# Shaping a nanobody interface against a Fels-1 prophage protein-like target

The target was a Fels-1 Prophage Protein-like protein from Gammaproteobacteria, and the sequence used may represent a single domain. Its modelled binding site combined a short helical stretch, several strand residues and loops bearing both aromatic and charged side chains.

Target sequence: MKRYLIIVLLVVLSPSTFAKPAPALKNPTQGVLCDQYFCANRNGISDSLTLTYLGEKRAKALASQGAFDKSAFTFSNGVFCDVKEKLCHVDRYFSDGKRSPVAEKETRLLFSGGDSQ

Starting nanobody (VHH): QVQLQESGGGLVQPGGSLRLSCAASGFTVSSYFMSWVRQAPGEGREWVSFIFPKGGVTYYADSVKGRFTIARDNVKNTLYLLMDSLKSDDTAVYYCAKGSGFFGGGAEDYWGQGTQVTVSS

Modelled complex:
Amino acid sequence: MKRYLIIVLLVVLSPSTFAKPAPALKNPTQGVLCDQYFCANRNGISDSLTLTYLGEKRAKALASQGAFDKSAFTFSNGVFCDVKEKLCHVDRYFSDGKRSPVAEKETRLLFSGGDSQ
Amino acid sequence: QVQLQESGGGLVQPGGSLRLSCAASGFTVSSYFMSWVRQAPGEGREWVSFIFPKGGVTYYADSVKGRFTIARDNVKNTLYLLMDSLKSDDTAVYYCAKGSGFFGGGAEDYWGQGTQVTVSS
Repeated sequence: MKRYLIIVLLVVLSPSTFAKPAPALKNPTQGVLCDQYFCANRNGISDSLTLTYLGEKRAKALASQGAFDKSAFTFSNGVFCDVKEKLCHVDRYFSDGKRSPVAEKETRLLFSGGDSQ
Repeated sequence: QVQLQESGGGLVQPGGSLRLSCAASGFTVSSYFMSWVRQAPGEGREWVSFIFPKGGVTYYADSVKGRFTIARDNVKNTLYLLMDSLKSDDTAVYYCAKGSGFFGGGAEDYWGQGTQVTVSS
């Protein structure tokens, strides 16, 4: 048995498991995304949307934290969103000084559809 | 002076368990968002879990939910990661992180040295 990387490089470091994707975020209404812990809109994590869509237990858990930066946040599926950029990314980390790729679906659901007055 | 020292890593078989510890000094663990982050060989960093300062509310990445538990001991000023049902995909260096931005930004966190977890038969 031989261990190598024979050109393997081109094949990948591909994702090793596809049993099922991480749970998709909920989009209960235009401009709102939720995971199981909180909801956010284009202005960030929202205590009131969390109450509305996830109920009192989650809303109280979130509100009990007091003030913290709600304008940049990571959902439980790893997607990272930043209100200042108006973008979501596939994860929150930098690689070679650059943000991870834009998460186009989440970006559109959270930031583009909220252009109502 | 903020310092974080991770420990408790090691070699373990699939299905096994480990408890990682992060001894903190220079700040009070319960006053900040604290987190575990991991980095597998040749890969970027992946957040694993958060714990909020108040009430100890915990959040988990979907990849570890149900198998890992973040906890803290305010008397010892120490953060823990209890890992059960370990899989080969959990092989990584695990870092403890302090930062108001880890839930959000991620770029300004303090990190420890890391502790190696290896899951293999």

Nothing here was measured in an experiment; all structures and effects on binding were predicted by computation. Residues are numbered sequentially along each chain, without an antibody numbering scheme.

In the starting model, the nanobody's CDR2 loop lay against the target's helix and nearby loops, while CDR3 reached the strand carrying target Phe73 and Thr74. The nanobody's framework also took part, with Val37, Arg45, Trp47 and Trp111 gathered around target Tyr93. Each design below mutated the nanobody and was compared with its parent, meaning the best design up to that point.

## The CDR2 and CDR3 loops

Phe52Ser removed a CDR2 ring that rested against target Gln65 and Phe68. The mutation was predicted to destabilize the complex. No reliable binding pose emerged, so the serine's contacts could not be read. Serine is small and polar, and it probably could not cover the surface that the phenyl ring had covered.

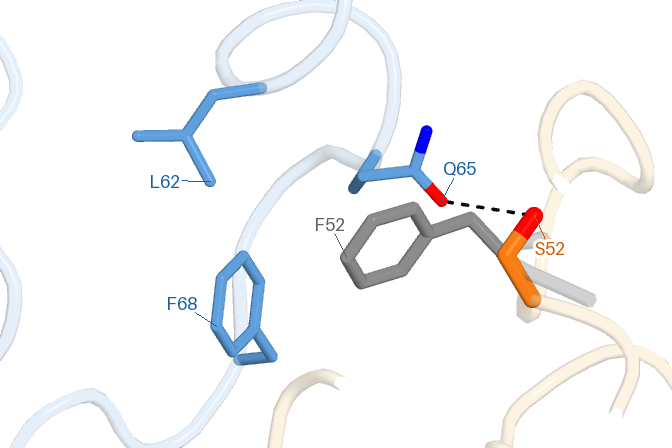
Phe52Ser near target Leu62, Gln65 and Phe68, with the old side chain in gray, the new one in orange and target residues in blue. In every panel, a dashed line is a polar contact in that particular model; only those that persist from model to model count as bonds in the text.

In CDR3, Phe102Asn replaced a residue with no consistent target contact. This design was predicted to destabilize the complex, and its placement on the target was uncertain. Direct contacts did not explain the loss, although the ring may have helped to hold the loop in shape.

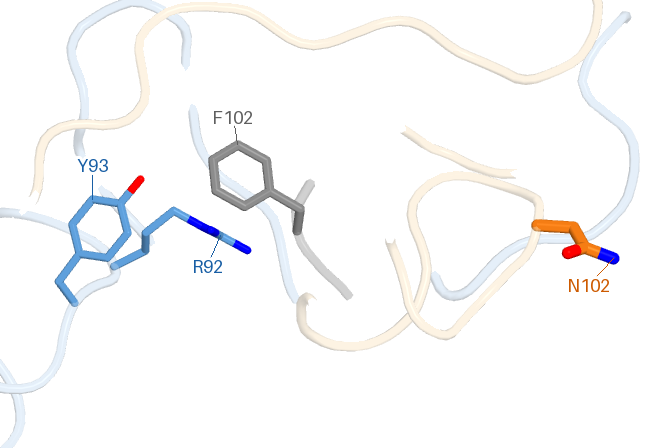
Phe102Asn, overlaid on the parent's pose, beside target Arg92 and Tyr93.

Phe52Arg exchanged the ring lying on target Gln65 and Phe68 for a long, positively charged side chain. The prediction was a less stable complex, with no dependable pose. Arginine offers plenty of bulk, which suggested that size alone could not substitute for a rigid, nonpolar ring.

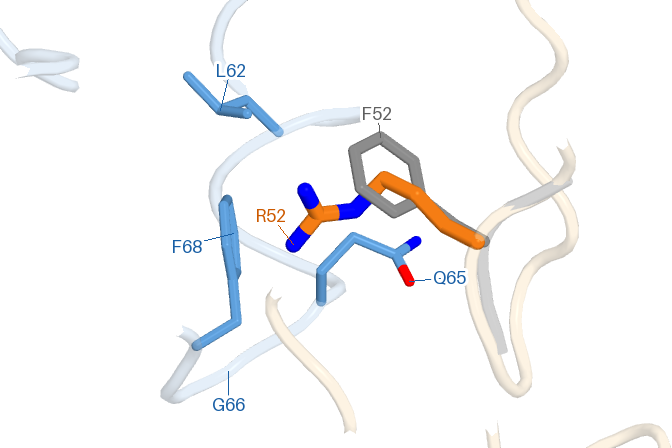
Phe52Arg, overlaid on the parent's pose, near target Leu62, Gln65 and Phe68.

Gly104Arg added a side chain where CDR3 had only grazed target Ala72, Thr74, Phe80 and Arg92. It was predicted to stabilize the complex, and this design became the parent. Arg104 formed a salt bridge with target Asp69, and its backbone hydrogen-bonded to target Arg92, against which nanobody Phe50 now also packed. The arginine probably made use of vacant space within reach of an opposite charge.

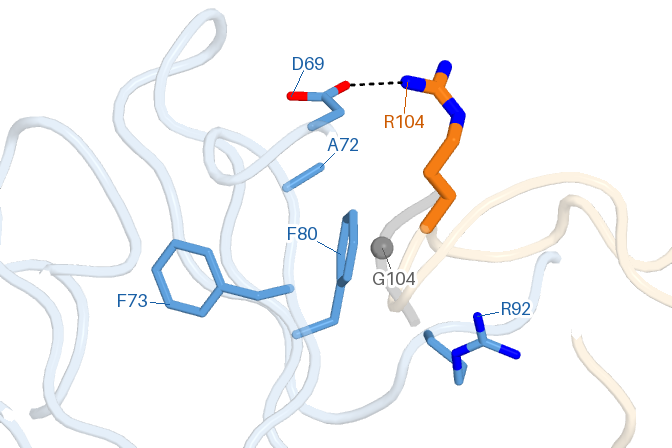
Gly104Arg among target Asp69, Ala72, Phe73, Phe80 and Arg92.

## Around the target's helix and Tyr37

Val57Ile and Phe103Leu were made together. In the parent, Val57 touched target Gln65, while Phe103 lay against target Phe38, Ile45, Phe73 and Thr74, with a backbone hydrogen bond to the last. The pair was predicted to destabilize the complex.

Ile57 reached target Tyr37, Leu62 and Gln65, but Leu103 kept only target Phe73. The nanobody also shifted, gaining CDR2 contacts with target Gln65 and Asp35 while losing framework contacts with target Tyr93, Ser76 and Tyr37. Those losses may have outweighed the gains, though this design could not separate the two mutations.

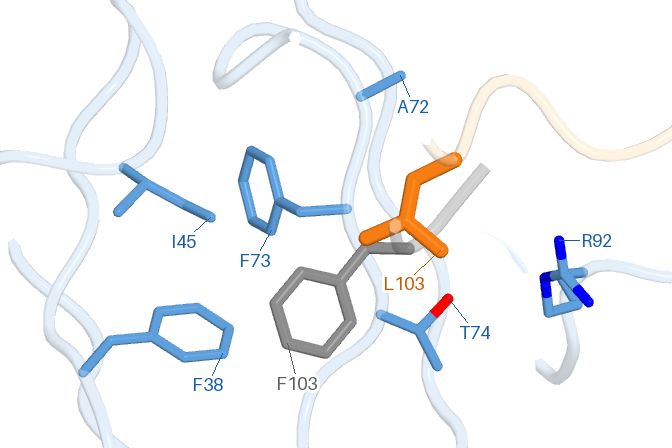
Phe103Leu with target Phe38, Ile45, Phe73 and Thr74.

Tyr59Asn put a short amide in place of a CDR2 ring that leaned on target Tyr37. A large destabilization was predicted, and the model gave no trustworthy pose. Asparagine was probably too short and polar to maintain the packing against the target's ring.

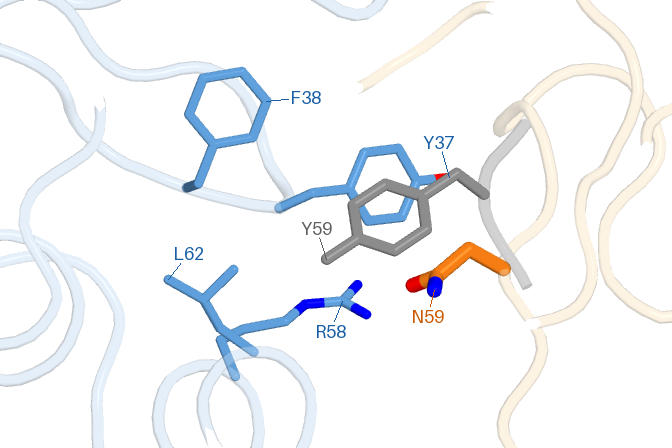
Tyr59Asn near target Tyr37, Phe38, Arg58 and Leu62.

Val57Leu lengthened the nonpolar side chain that touched target Gln65. This mutation was predicted to stabilize the complex and was carried forward alongside Arg104. Leu57 spread across target Ala61, Leu62 and Gln65 and made a backbone hydrogen bond to Gln65. Nearby, nanobody Phe52 gained contact with target Phe68, and nanobody Tyr59 with target Phe38. Leucine's extra reach seemed to seat CDR2 more snugly along the helix.

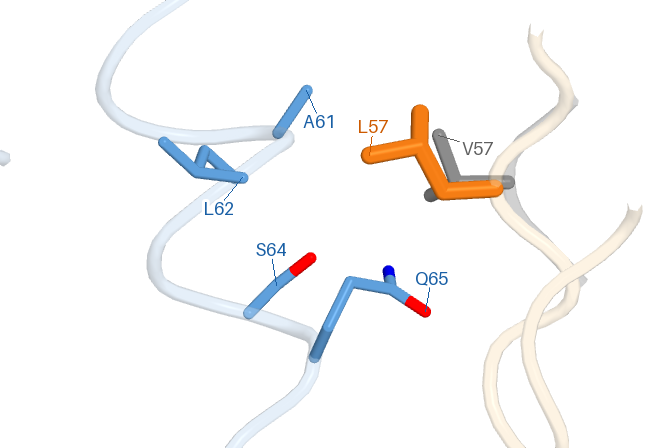
Val57Leu beside target Ala61, Leu62, Ser64 and Gln65.

## CDR3 and the target's Arg92 loop

The next design combined Phe103Pro with Gly105Met. The parent's Phe103 contacted target Ile45, Phe68 and Phe73, and the backbone of Gly105 hydrogen-bonded to target Arg99. Together, the mutations were predicted to destabilize the complex.

Pro103 merely brushed target Arg92, as Met105 did target Phe94. Nanobody Trp47 gained contact with target Thr74, but nanobody Gly106 lost its backbone bond to target Arg92. Adding proline and removing glycine both restrict a backbone, so a change in loop shape may have compounded the loss of the ring.

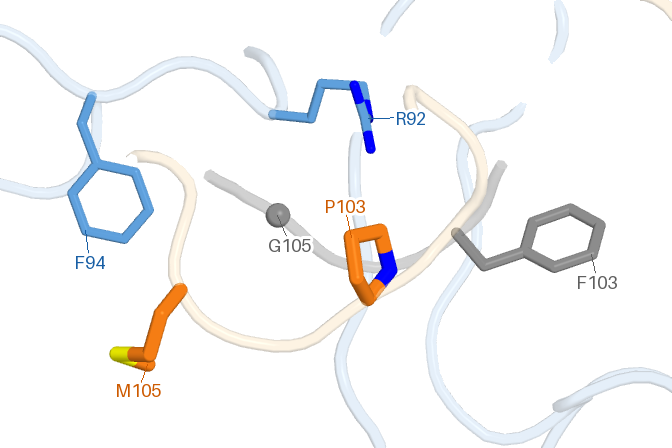
Phe103Pro and Gly105Met near target Arg92 and Phe94, with the parent overlaid on the new pose.

Phe102Ser and Glu108Ala shortened two CDR3 side chains. In this parent, the backbone of Phe102 hydrogen-bonded to target Arg92, while Glu108 formed a salt bridge with that arginine and touched target Tyr93. The complex was predicted to be strongly destabilized.

Ser102 hardly reached target Asp69, and Ala108 had no lasting contact. Nanobody Gly105 and Gly106 lost their backbone bonds to target Arg99 and Arg92, respectively, although Trp47 gained contact with target Thr74 and Phe103 a backbone bond to target Arg92. Losing a charge pair and disturbing the loop were both plausible causes.

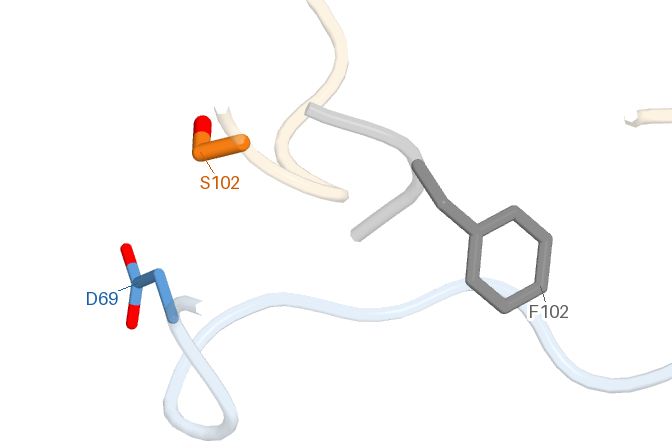
Phe102Ser beside target Asp69, with the parent overlaid on the new pose.

## CDR2 along the helix and its neighbouring loops

Gly55Arg and Tyr59Leu changed a glycine that skimmed target Gln65 and a tyrosine that packed against target Tyr37 and Phe38. The combination was predicted to stabilize the complex, so both mutations entered the parent. Arg55 hydrogen-bonded to the backbone of target Ser64, and Leu59 retained the contact with target Tyr37. Unlike asparagine, leucine may have preserved enough nonpolar surface at position 59, but neither mutation was tested alone to establish its share of the gain.

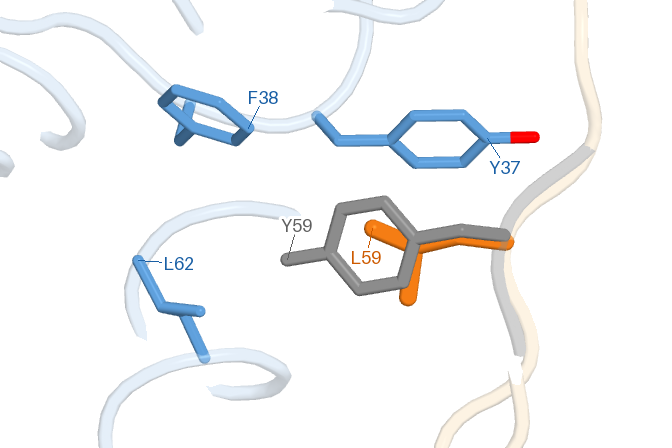
Tyr59Leu with target Tyr37, Phe38 and Leu62.

Phe52Ser was then paired with Phe103Tyr. The parent's Phe52 sat on target Gln65 and Phe68, and its Phe103 on target Phe38, Phe73 and Thr74. This design was predicted to destabilize the complex greatly, and no convincing pose was found. Ser52 had already been unfavorable alone in the starting design. The added hydroxyl at position 103 might also have fitted poorly among the target's rings, but its effect was not isolated.

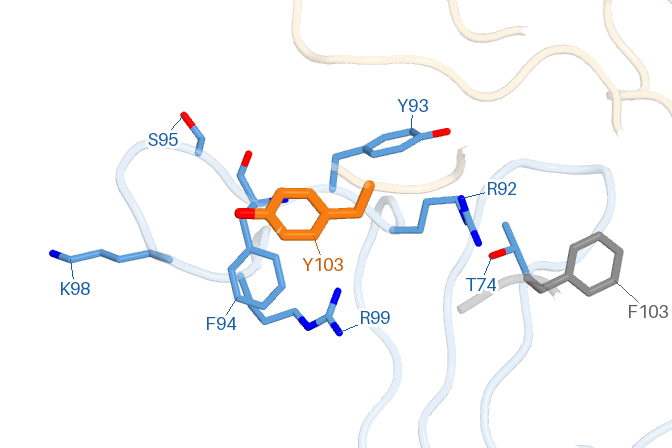
Phe103Tyr, overlaid on the parent's pose, near target Thr74, Arg92, Tyr93 and Phe94.

Arg55Tyr and Leu57Glu altered two residues facing the helix. Arg55 had bonded to the backbone of target Ser64, and Leu57 had covered target Ala61, Leu62 and Gln65. The predicted result was a marked destabilization.

Both new residues touched target Gln65, and Glu57 kept the backbone bond to it while adding a salt bridge with target Arg58. Contacts also appeared elsewhere, with target Asn77, Asp69 and Tyr93. However, the bond to Ser64 and the packing on Ala61 and Leu62 were gone. A charged group pays a price for shedding water, and the salt bridge probably could not make up for that cost and the lost contacts.

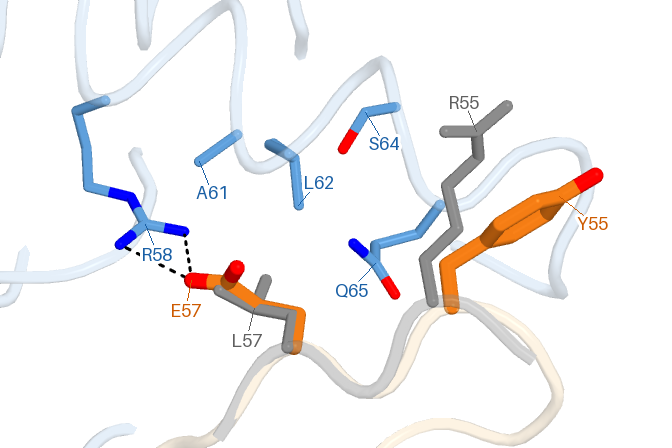
Leu57Glu and Arg55Tyr beside target Arg58, Ala61, Leu62, Ser64 and Gln65.

## The surface around target Phe68, Phe73 and Arg92

Phe103Leu, this time alone, replaced the ring that met target Phe38, Phe73 and Thr74. Predicted stability was essentially unchanged, and the parent was retained. Leu103 gave up that packing and made a backbone hydrogen bond to target Arg92. Nanobody Phe102 came into contact with target Phe38, while nanobody Arg45 lost its bond to the backbone of target Phe94. The neighbouring ring at position 102 may have compensated for the missing one.

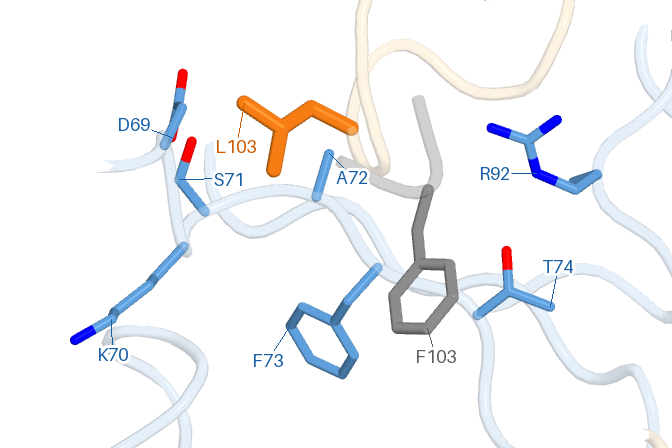
Phe103Leu near target Asp69, Ala72, Phe73, Thr74 and Arg92.

Phe52Met and Arg104Leu introduced nonpolar, nonaromatic side chains into both loops. Phe52 had rested on target Gln65 and Phe68, and the backbone of Arg104 had bonded to target Arg92. These mutations were predicted to destabilize the complex severely, leaving the pose unresolved. Hydrophobic character alone was apparently insufficient at one or both positions.

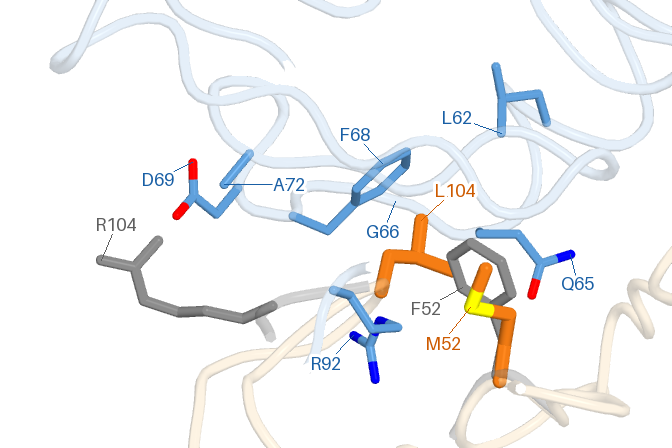
Arg104Leu and Phe52Met, overlaid on the parent's pose, near target Gln65, Phe68, Asp69 and Arg92.

Phe52Leu and Leu59Phe effectively swapped two CDR2 side chains, the ring against target Gln65 and Phe68 and the leucine against target Tyr37. The swap was predicted to destabilize the complex. Phe59 touched both target Tyr37 and Phe38, but Leu52 reached only target Gln65. The lost contact with target Phe68 may have mattered more than the added one, a reading consistent with the earlier changes at position 52.

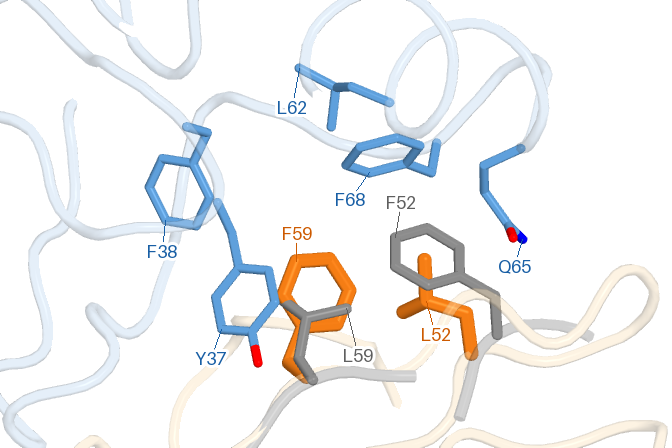
Phe52Leu and Leu59Phe with target Tyr37, Phe38, Gln65 and Phe68.

Arg104Gly restored the starting residue at a position whose backbone hydrogen-bonded to target Arg92. The reversion was predicted to make the complex less stable. Gly104 made only glancing contact with target Ala72, Phe73, Phe80 and Arg92, although nanobody Asp62 gained a hydrogen bond to target Gln36. The salt bridge to target Asp69 was not evident in this parent, so arginine may have helped partly by favoring a backbone shape suited to bonding with Arg92.

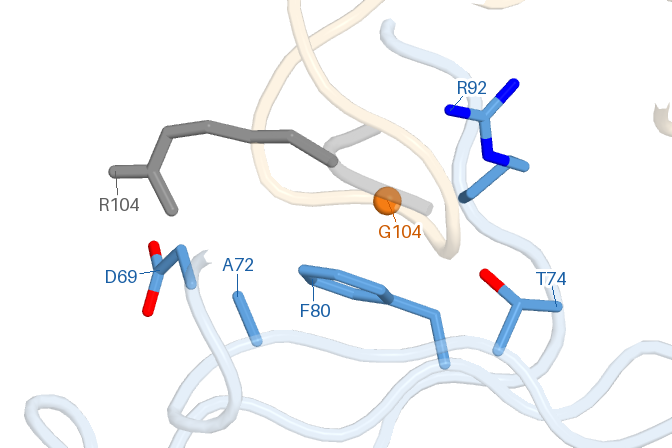
Arg104Gly among target Asp69, Ala72, Thr74, Phe80 and Arg92.

Phe52Gln placed a neutral amide where the ring had met target Gln65 and Phe68. It was predicted to destabilize the complex substantially, and the nanobody could not be placed with confidence. Flexible, polar glutamine was probably a poor substitute for a flat, nonpolar face.

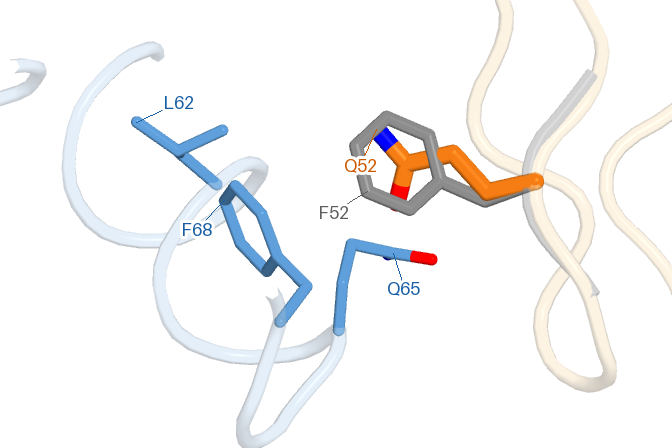
Phe52Gln, overlaid on the parent's pose, beside target Leu62, Gln65 and Phe68.

## The whole interface

The best design carried Gly55Arg, Val57Leu, Tyr59Leu and Gly104Arg. Together, these mutations were predicted to stabilize the complex greatly relative to the start, and the interface was modelled with confidence.

Final nanobody: QVQLQESGGGLVQPGGSLRLSCAASGFTVSSYFMSWVRQAPGEGREWVSFIFPKRGLTLYADSVKGRFTIARDNVKNTLYLLMDSLKSDDTAVYYCAKGSGFFRGGAEDYWGQGTQVTVSS

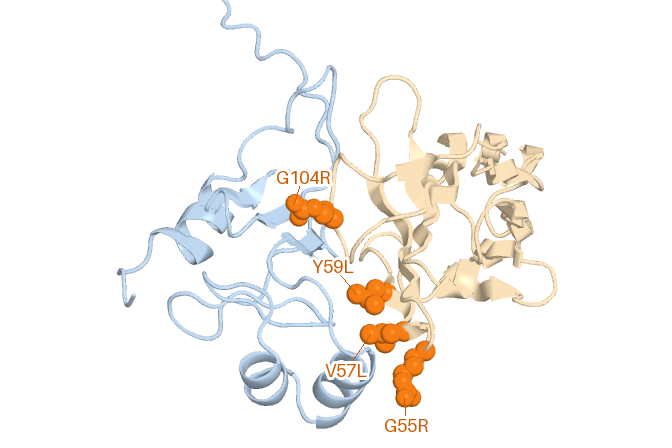
The whole final complex, with the target in pale blue, the nanobody in pale orange and side chains that differ from the start as orange spheres.

In CDR2, the predictions favored nonpolar side chains of suitable shape. Phe52 against target Gln65 and Phe68 was the clearest case, since every design that replaced it fared worse. Leucine at position 57 suited the helical patch at target Ala61 and Leu62. Position 59 appeared to need nonpolar bulk against target Tyr37, and leucine there was favored in combination with Arg55, which reached the backbone of target Ser64.

In CDR3, the predictions favored arginine over glycine at position 104, with the backbones of Arg104 and Gly106 bonded to target Arg92. Position 103 accepted phenylalanine, which covered target Phe38, Phe73 and Thr74, or leucine in the final background. Phe102 was worth keeping even without steady contact, as perhaps was Glu108, which was changed only alongside it. The framework contacts were never mutated, but the final model retained Val37, Arg45, Trp47 and Trp111 around target Tyr93, and Asp62 against target Ser76.

The predictions argued against small polar replacements at nanobody positions 52, 59 and 102. With less certainty, because the mutations came in pairs, they also argued against a negative charge at position 57 and against restricting the CDR3 backbone at positions 103 and 105.